# Mutational analysis of a minibinder against an archaeal DUF1320 protein

An arginine at the start of a helix marked one end of the binding site on the target, a DUF1320 domain-containing protein from a Nitrososphaeria archaeon. Beside it lay a surface of leucine, valine and alanine side chains, bordered by acidic and basic residues.

Target sequence: MYGSVEEVKVRLGMDVNDPTHDRTIVSFIEEADALIDAVLEANGIRTPLEDPPGRVRKLSSTIASLLFVAWRSQRRDDVVTYLRSVREELRAFAEDLRSRAGIELTGETD

Starting binder sequence: MRLSEENRRIVERFLRRIGREVFEELRRRRRAGEISAERAREEADVILAFVEAYLGEGDELYREFKREKEEILA

The two are predicted to dock like this:
């Protein structure tokens, strides 16, 4: 798991000691990580990363937070807006991997 | 994009879940007159682009969602 439940709660303005959404947040982190792994594999990087760099950990928590907000949305056009954001984050990550040859991201610190 | 089997399963399940929710709501809004055909096409295309990027246009899920988009816009 690249992201963290605590970081997602902080991003969403939740009380980190309130466990109400913990299982749901974990599920979104798992989905975020699968999407990130797809980009890594497309660029020749073995997954899962054993020691994910801070950029990958931050990306996972960012995507999971967007997925959580989309899940709680009462309007479907709001959902699509958040999904556009998720897609753009992943596209930007893919471009950065190609530009850097991918090696720095596996060794980066945050 | 080519995925490991495990990651493909997770991505497919995610896209099926979120796509089903979006298309169900689009269909409801179209029947109720709450969304224009142009806006509905734009939203459907976000989902199709996601499925294409991760699973490919040849995937059954892409074909299913393309059929749903066409039904909603008919």
């Amino acid at each position: 798991m690249y992201g963290s439940v605590e970081e997602v709660k902080v991003r969403l303005g939740m009380d980190v000691n309130d466990p109400t959404h913990d299982r749901t947040i974990v599920s979104f982190i798992e989905e975020a990580d699968a999407l990130i792994d797809a980009v890594l594999e497309a660029n020749g990087i073995r997954t899962p990363l054993e020691d994910p760099p801070g950029r990958v950990r931050k990306l996972s928590s960012t995507i999971a937070s967007l997925l959580f907000v989309a899940w709680r949305s009462q309007r479907r056009d709001d959902v699509v807006t958040y999904l556009r954001s998720v897609r753009e984050e992943l596209r930007a990550f893919a471009e950065d991997l190609r530009s850097r040859a991918g090696i720095e991201l596996t060794g980066e610190t945050d | 994009m080519r995925l490991s089997e495990e990651n493909r399963r997770i991505v497919e399940r995610f896209l099926r879940r979120i796509g089903r929710e979006v298309f169900e709501e689009l269909r409801r809004r179209r029947r109720a007159g709450e969304i224009s055909a142009e806006r509905a096409r734009e939203e459907a295309d976000v989902i199709l682009a996601f499925v294409e990027a991760y699973l490919g246009e040849g995937d059954e899920l892409y074909r299913e969602f393309k059929r749903e988009k066409e039904e909603i816009l008919a």

The 74-residue binder met the target mainly through two helices, with helix 1 reaching that arginine, Arg76. Each design was made from, and compared with, the best one so far, called the template. All structures and changes in binding were computed, and none was measured experimentally.

(1) E21Q, in binder helix 1, was predicted to make little difference to binding. Glu21 had formed a salt bridge with target Arg76, whereas Gln21 only grazed target Ala70, Trp71, Arg76 and Val79. The charge pair therefore appeared dispensable in this setting. The starting design remained the template.

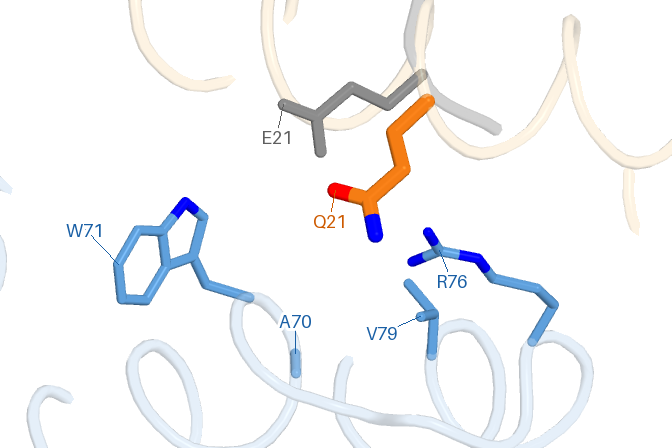
E21Q beside target Ala70, Trp71, Arg76 and Val79, with the old side chain in gray, the new one in orange and target residues in blue. Dashes in these pictures mark polar contacts in a single prediction; the text goes by what most predictions agree on, which may be fewer bonds.

(2) The binder bearing I18F and E21Q in helix 1 and A49E in helix 2 outperformed the template in predicted binding. Phe18 kept the isoleucine's contacts with target Val79 and Leu83, and its larger ring also reached Phe28, Ala70 and Trp71. Gln21 hydrogen-bonded to target Arg76, and Glu49 formed a salt bridge with target Arg87, which alanine had scarcely reached. Binder Ser4 and Asn7 lost their hydrogen bonds to target Glu41. No mutation could be credited alone, and all three were carried forward.

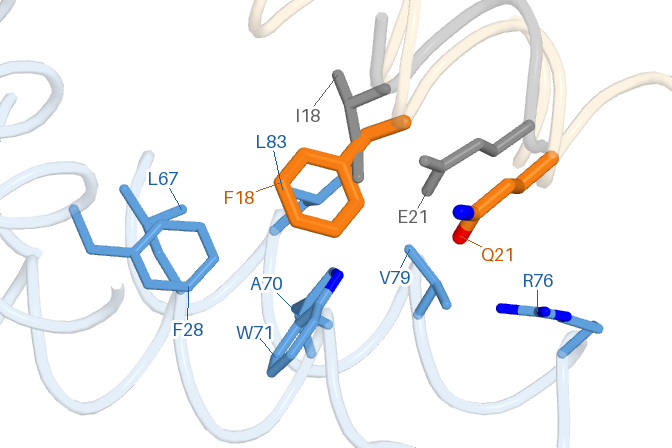
I18F and E21Q with target Phe28, Ala70, Trp71, Arg76, Val79 and Leu83.

(3) For F14D, in helix 1, predicted binding was greatly weakened relative to the template. Phe14 had rested against target Glu31, Leu35, Leu67 and Leu83. The variant could not be placed reliably, but aspartate would presumably give up that packing and bring a negative charge close to target Glu31. Phe14 was retained.

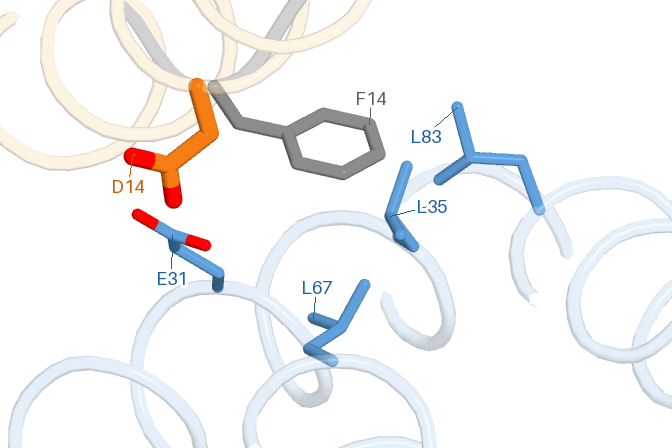
F14D laid onto the template's pose, with target Glu31, Leu35, Leu67 and Leu83.

(4) Q21E amounted to a large downgrade in predicted binding and was discarded. Gln21 had hydrogen-bonded to target Arg76, and no dependable pose emerged with glutamate, so contacts could not explain the loss. Since these residues had been interchangeable in design 1, the preference apparently depended on Phe18, Glu49 or both.

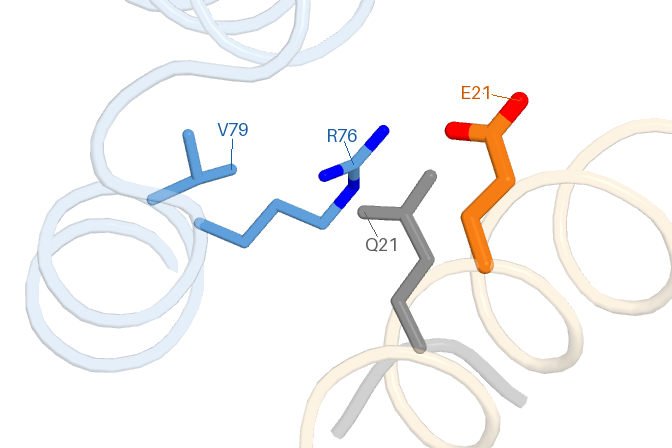
Q21E with target Arg76 and Val79.

(5) After V11Q, F14L and F18Y, all in helix 1, the binder was expected to bind about as before. Gln11 loosened the valine's packing against target Ala34 and Leu35. Leu14 still met target Glu31 and Leu35 but fell short of Leu67 and Leu83. Tyr18 lost target Phe28 but lay against Leu67 and hydrogen-bonded to its backbone, while binder Asn7 lost a hydrogen bond to target Asp37. Gains and losses may have cancelled, and the template was unchanged.

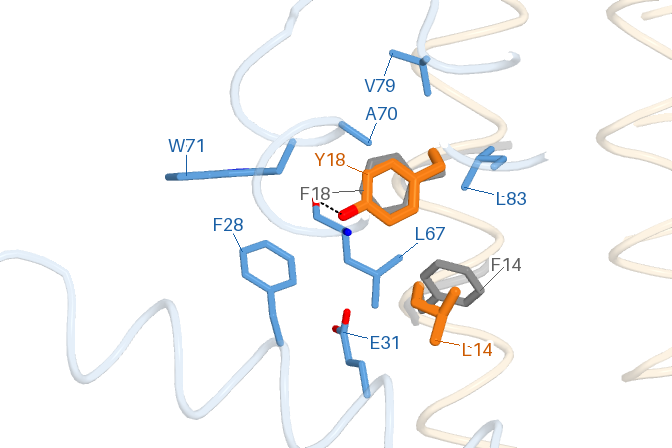
F18Y and F14L with target Phe28, Glu31, Leu67, Trp71 and Leu83.

(6) Against the target, N7K in helix 1 made for a better predicted binder. Lys7 kept contact with target Ala34 and replaced the asparagine's hydrogen bond to Asp37 with a salt bridge, a plausible source of the gain. The binder also shifted, moving its Phe18 from target Ala70 and Trp71 toward Arg76 and Val80. This design became the template.

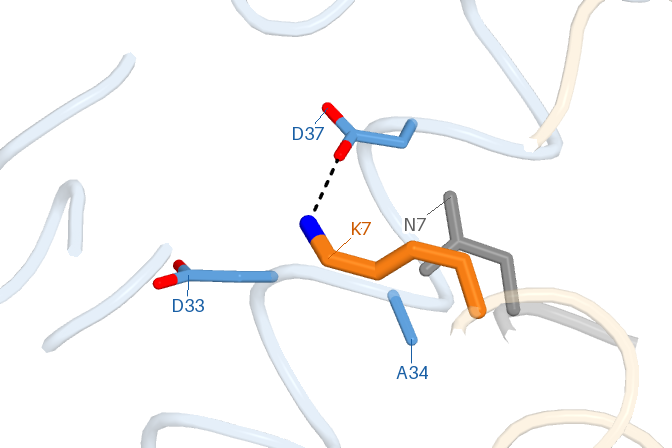
N7K with target Asp33, Ala34 and Asp37.

(7) According to the prediction, K7M would make binding much weaker. Methionine touched target Asp37 but could not pair with its charge, and the binder moved on the target. A long side chain alone seemed insufficient, and Lys7 stayed.

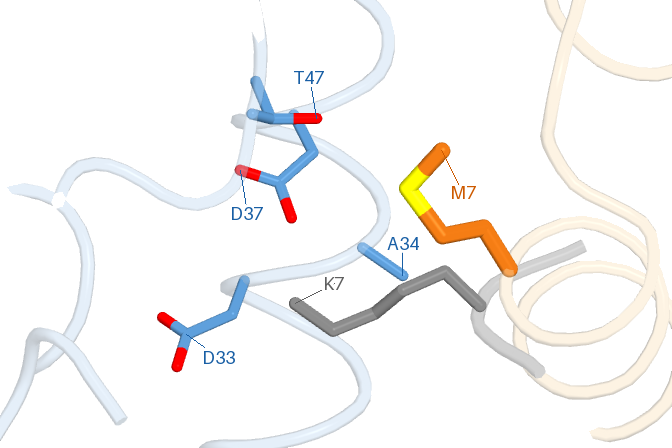
K7M with target Asp33, Ala34, Asp37 and Thr47.

(8) The binder bearing R2K in the N-terminal loop, E25Q in helix 1 and I47L in helix 2 fell far below the template in modelled binding. Positions 2 and 47 had little target contact before or after. Gln25 kept the glutamate's hydrogen bond to the backbone of target Arg76 but lost its salt bridge and packing there. Binder Glu49 also lost a salt bridge with target Arg84. Neutralizing position 25 was a likely cause, though not isolated, and none of the mutations was kept.

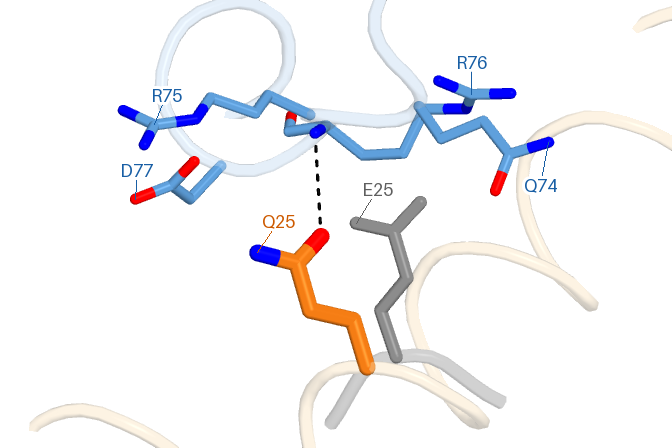
E25Q with target Gln74, Arg75, Arg76 and Asp77.

(9) For R2S, F18E and Q21E together, computed binding was sharply reduced. Position 2 remained at the fringe of the interface. Phe18 had nestled among target Leu67, Arg76, Val79 and Val80, whereas Glu18 packed only against Leu83. Glu21 lost the glutamine's hold on target Arg76. Placing a carboxylate on a nonpolar patch was probably costly, although Q21E alone had been damaging in design 4. The template was retained.

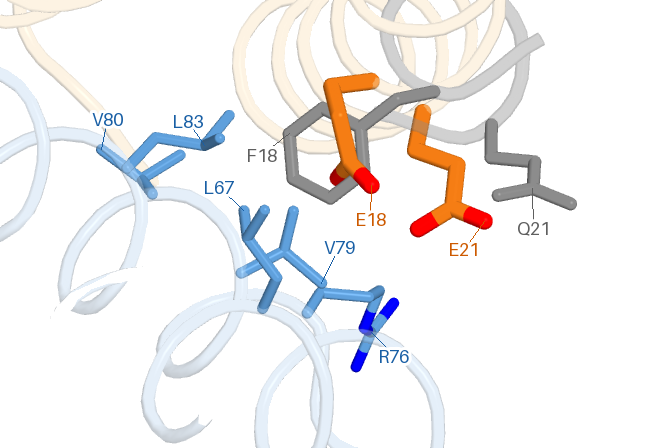
F18E and Q21E with target Leu67, Arg76, Val79, Val80 and Leu83.

(10) R29S, in helix 1, represented a downgrade in predicted binding and was not adopted. Arg29 had only brushed target Asp77, while Ser29 hydrogen-bonded to target Arg76. However, the pose changed, and binder Phe18 left target Arg76 and Val80 for Ala70. The local contacts did not explain the loss, which may have reflected this rearrangement.

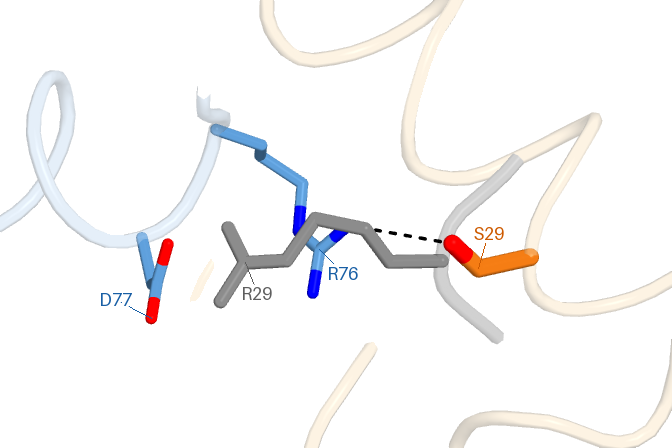
R29S with target Arg76 and Asp77.

(11) After F14W, the binder was expected to bind far more loosely. Tryptophan contacted target Glu31, Leu35 and Leu67 as phenylalanine had, but the binder was displaced: its Leu3 lost target Asp37, and its Phe18 lost target Arg76 and Val80. The larger ring may not have fitted the template's pose. Phe14 was kept.

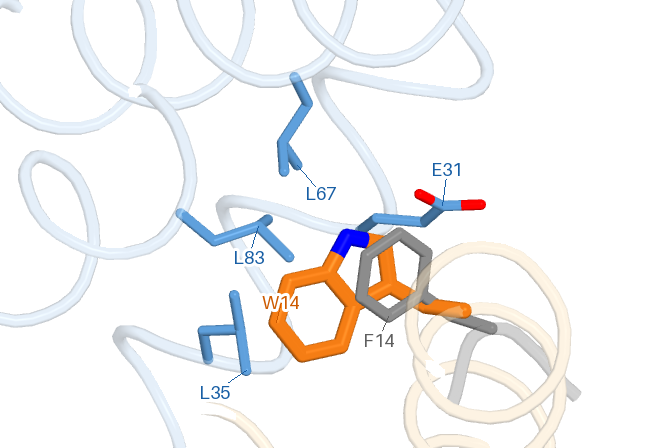
F14W with target Glu31, Leu35, Leu67 and Leu83.

(12) V22I, in helix 1, made for a much worse predicted binder. Val22 had touched target Arg76 and Val80, but Ile22 kept only the former, and binder Glu25 lost its packing and backbone hydrogen bond with target Arg76. The extra carbon possibly crowded the arrangement around this arginine. The mutation was dropped.

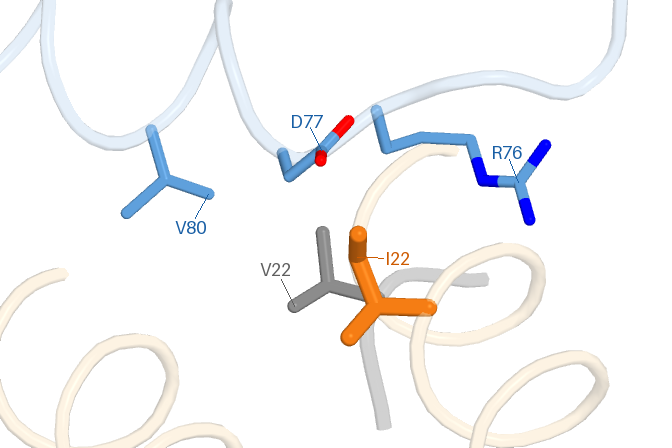
V22I with target Arg76, Asp77 and Val80.

(13) Q21N, combined with F50H and Y54L in helix 2, was predicted to weaken binding. The shorter Asn21 touched target Arg76 without the glutamine's hydrogen bond. His50 lost the phenylalanine's contact with target Leu35 but hydrogen-bonded to target Arg87 and the Val80 backbone. Leu54 merely skimmed the surface where Tyr54 had covered target Ala38, Val39 and Ala42 and hydrogen-bonded to Arg87. The new polar contacts apparently did not offset the losses, although individual effects were unresolved. The template stood.

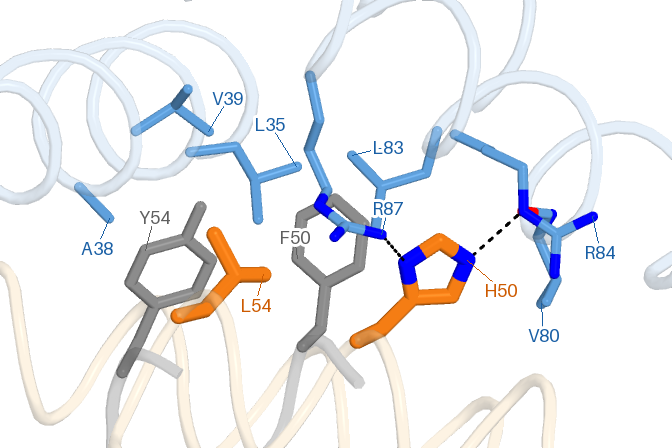
F50H and Y54L with target Leu35, Ala38, Val39, Val80, Leu83 and Arg87.

(14) The binder bearing E25A greatly underperformed the template in the prediction. Alanine made no lasting target contact, forfeiting the glutamate's salt bridge, packing and backbone hydrogen bond with target Arg76. This single mutation supported the role for Glu25 suspected in design 8, and the glutamate was retained.

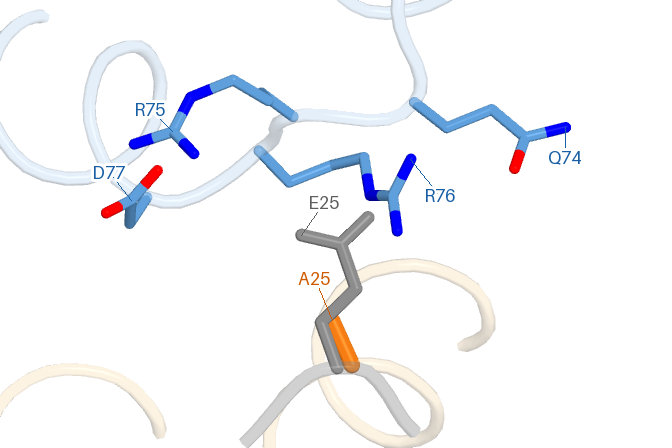
E25A with target Gln74, Arg75, Arg76 and Asp77.

(15) For F50Y, predicted binding improved relative to the template. Tyrosine preserved the ring's packing against target Leu35, Leu83 and Arg87 and added a hydrogen bond to the Leu83 backbone. The benefit probably came from gaining a polar contact without sacrificing nonpolar ones, unlike histidine in design 13. The mutation was carried forward.

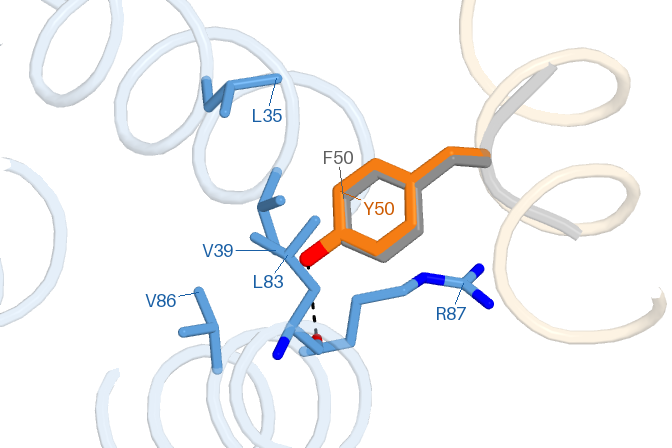
F50Y with target Leu35, Val39, Leu83, Val86 and Arg87.

(16) K7Q amounted to a large downgrade in modelled binding and was rejected. Glutamine exchanged the salt bridge to target Asp37 for a hydrogen bond and lost contact with target Ala34. Binder Tyr54 also lost its hydrogen bond to target Arg87. Asparagine, methionine and glutamine had all fared worse than lysine, suggesting that positive charge mattered here.

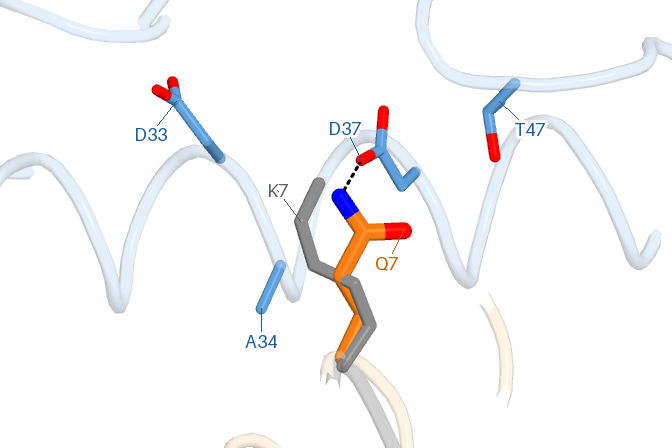
K7Q with target Asp33, Ala34, Asp37 and Thr47.

Design 15 was the best overall, carrying N7K, I18F, E21Q, A49E and F50Y. Its interface was modelled with confidence, and its predicted binding was far better than that of the starting design.

Final binder sequence: MRLSEEKRRIVERFLRRFGRQVFEELRRRRRAGEISAERAREEADVILEYVEAYLGEGDELYREFKREKEEILA

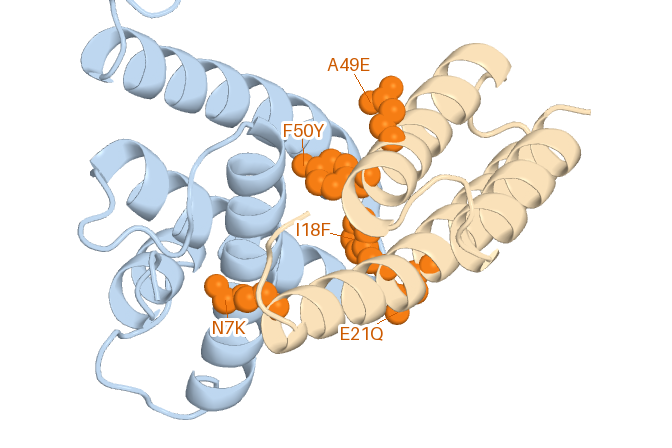
The final complex, with the target in pale blue, the binder in pale orange and side chains that differ from the start as orange spheres.

Overall, the predictions favored aromatic residues over the target's nonpolar center. These were binder Phe14 against target Leu35 and Leu67, Phe18 against target Val79, Val80 and Leu83, and Tyr50 and Tyr54, which combined packing with hydrogen bonds. At the edges they favored complementary charges, most clearly Lys7 opposite target Asp37 and Glu25 opposite target Arg76, with neutral Gln21 and compact Val22 also meeting that arginine. Binder Arg17 and Glu49 paired with target Glu31 and Arg87, respectively, although neither was tested alone.

The predictions disfavored removing the charge at binder position 7 or 25, acidic residues at 14 and probably 18, and glutamate at 21 once Phe18 and Glu49 were present. Extra bulk at 14 or 22 and serine at 29 also lowered predicted binding, as did shrinking positions 21, 50 and 54 together.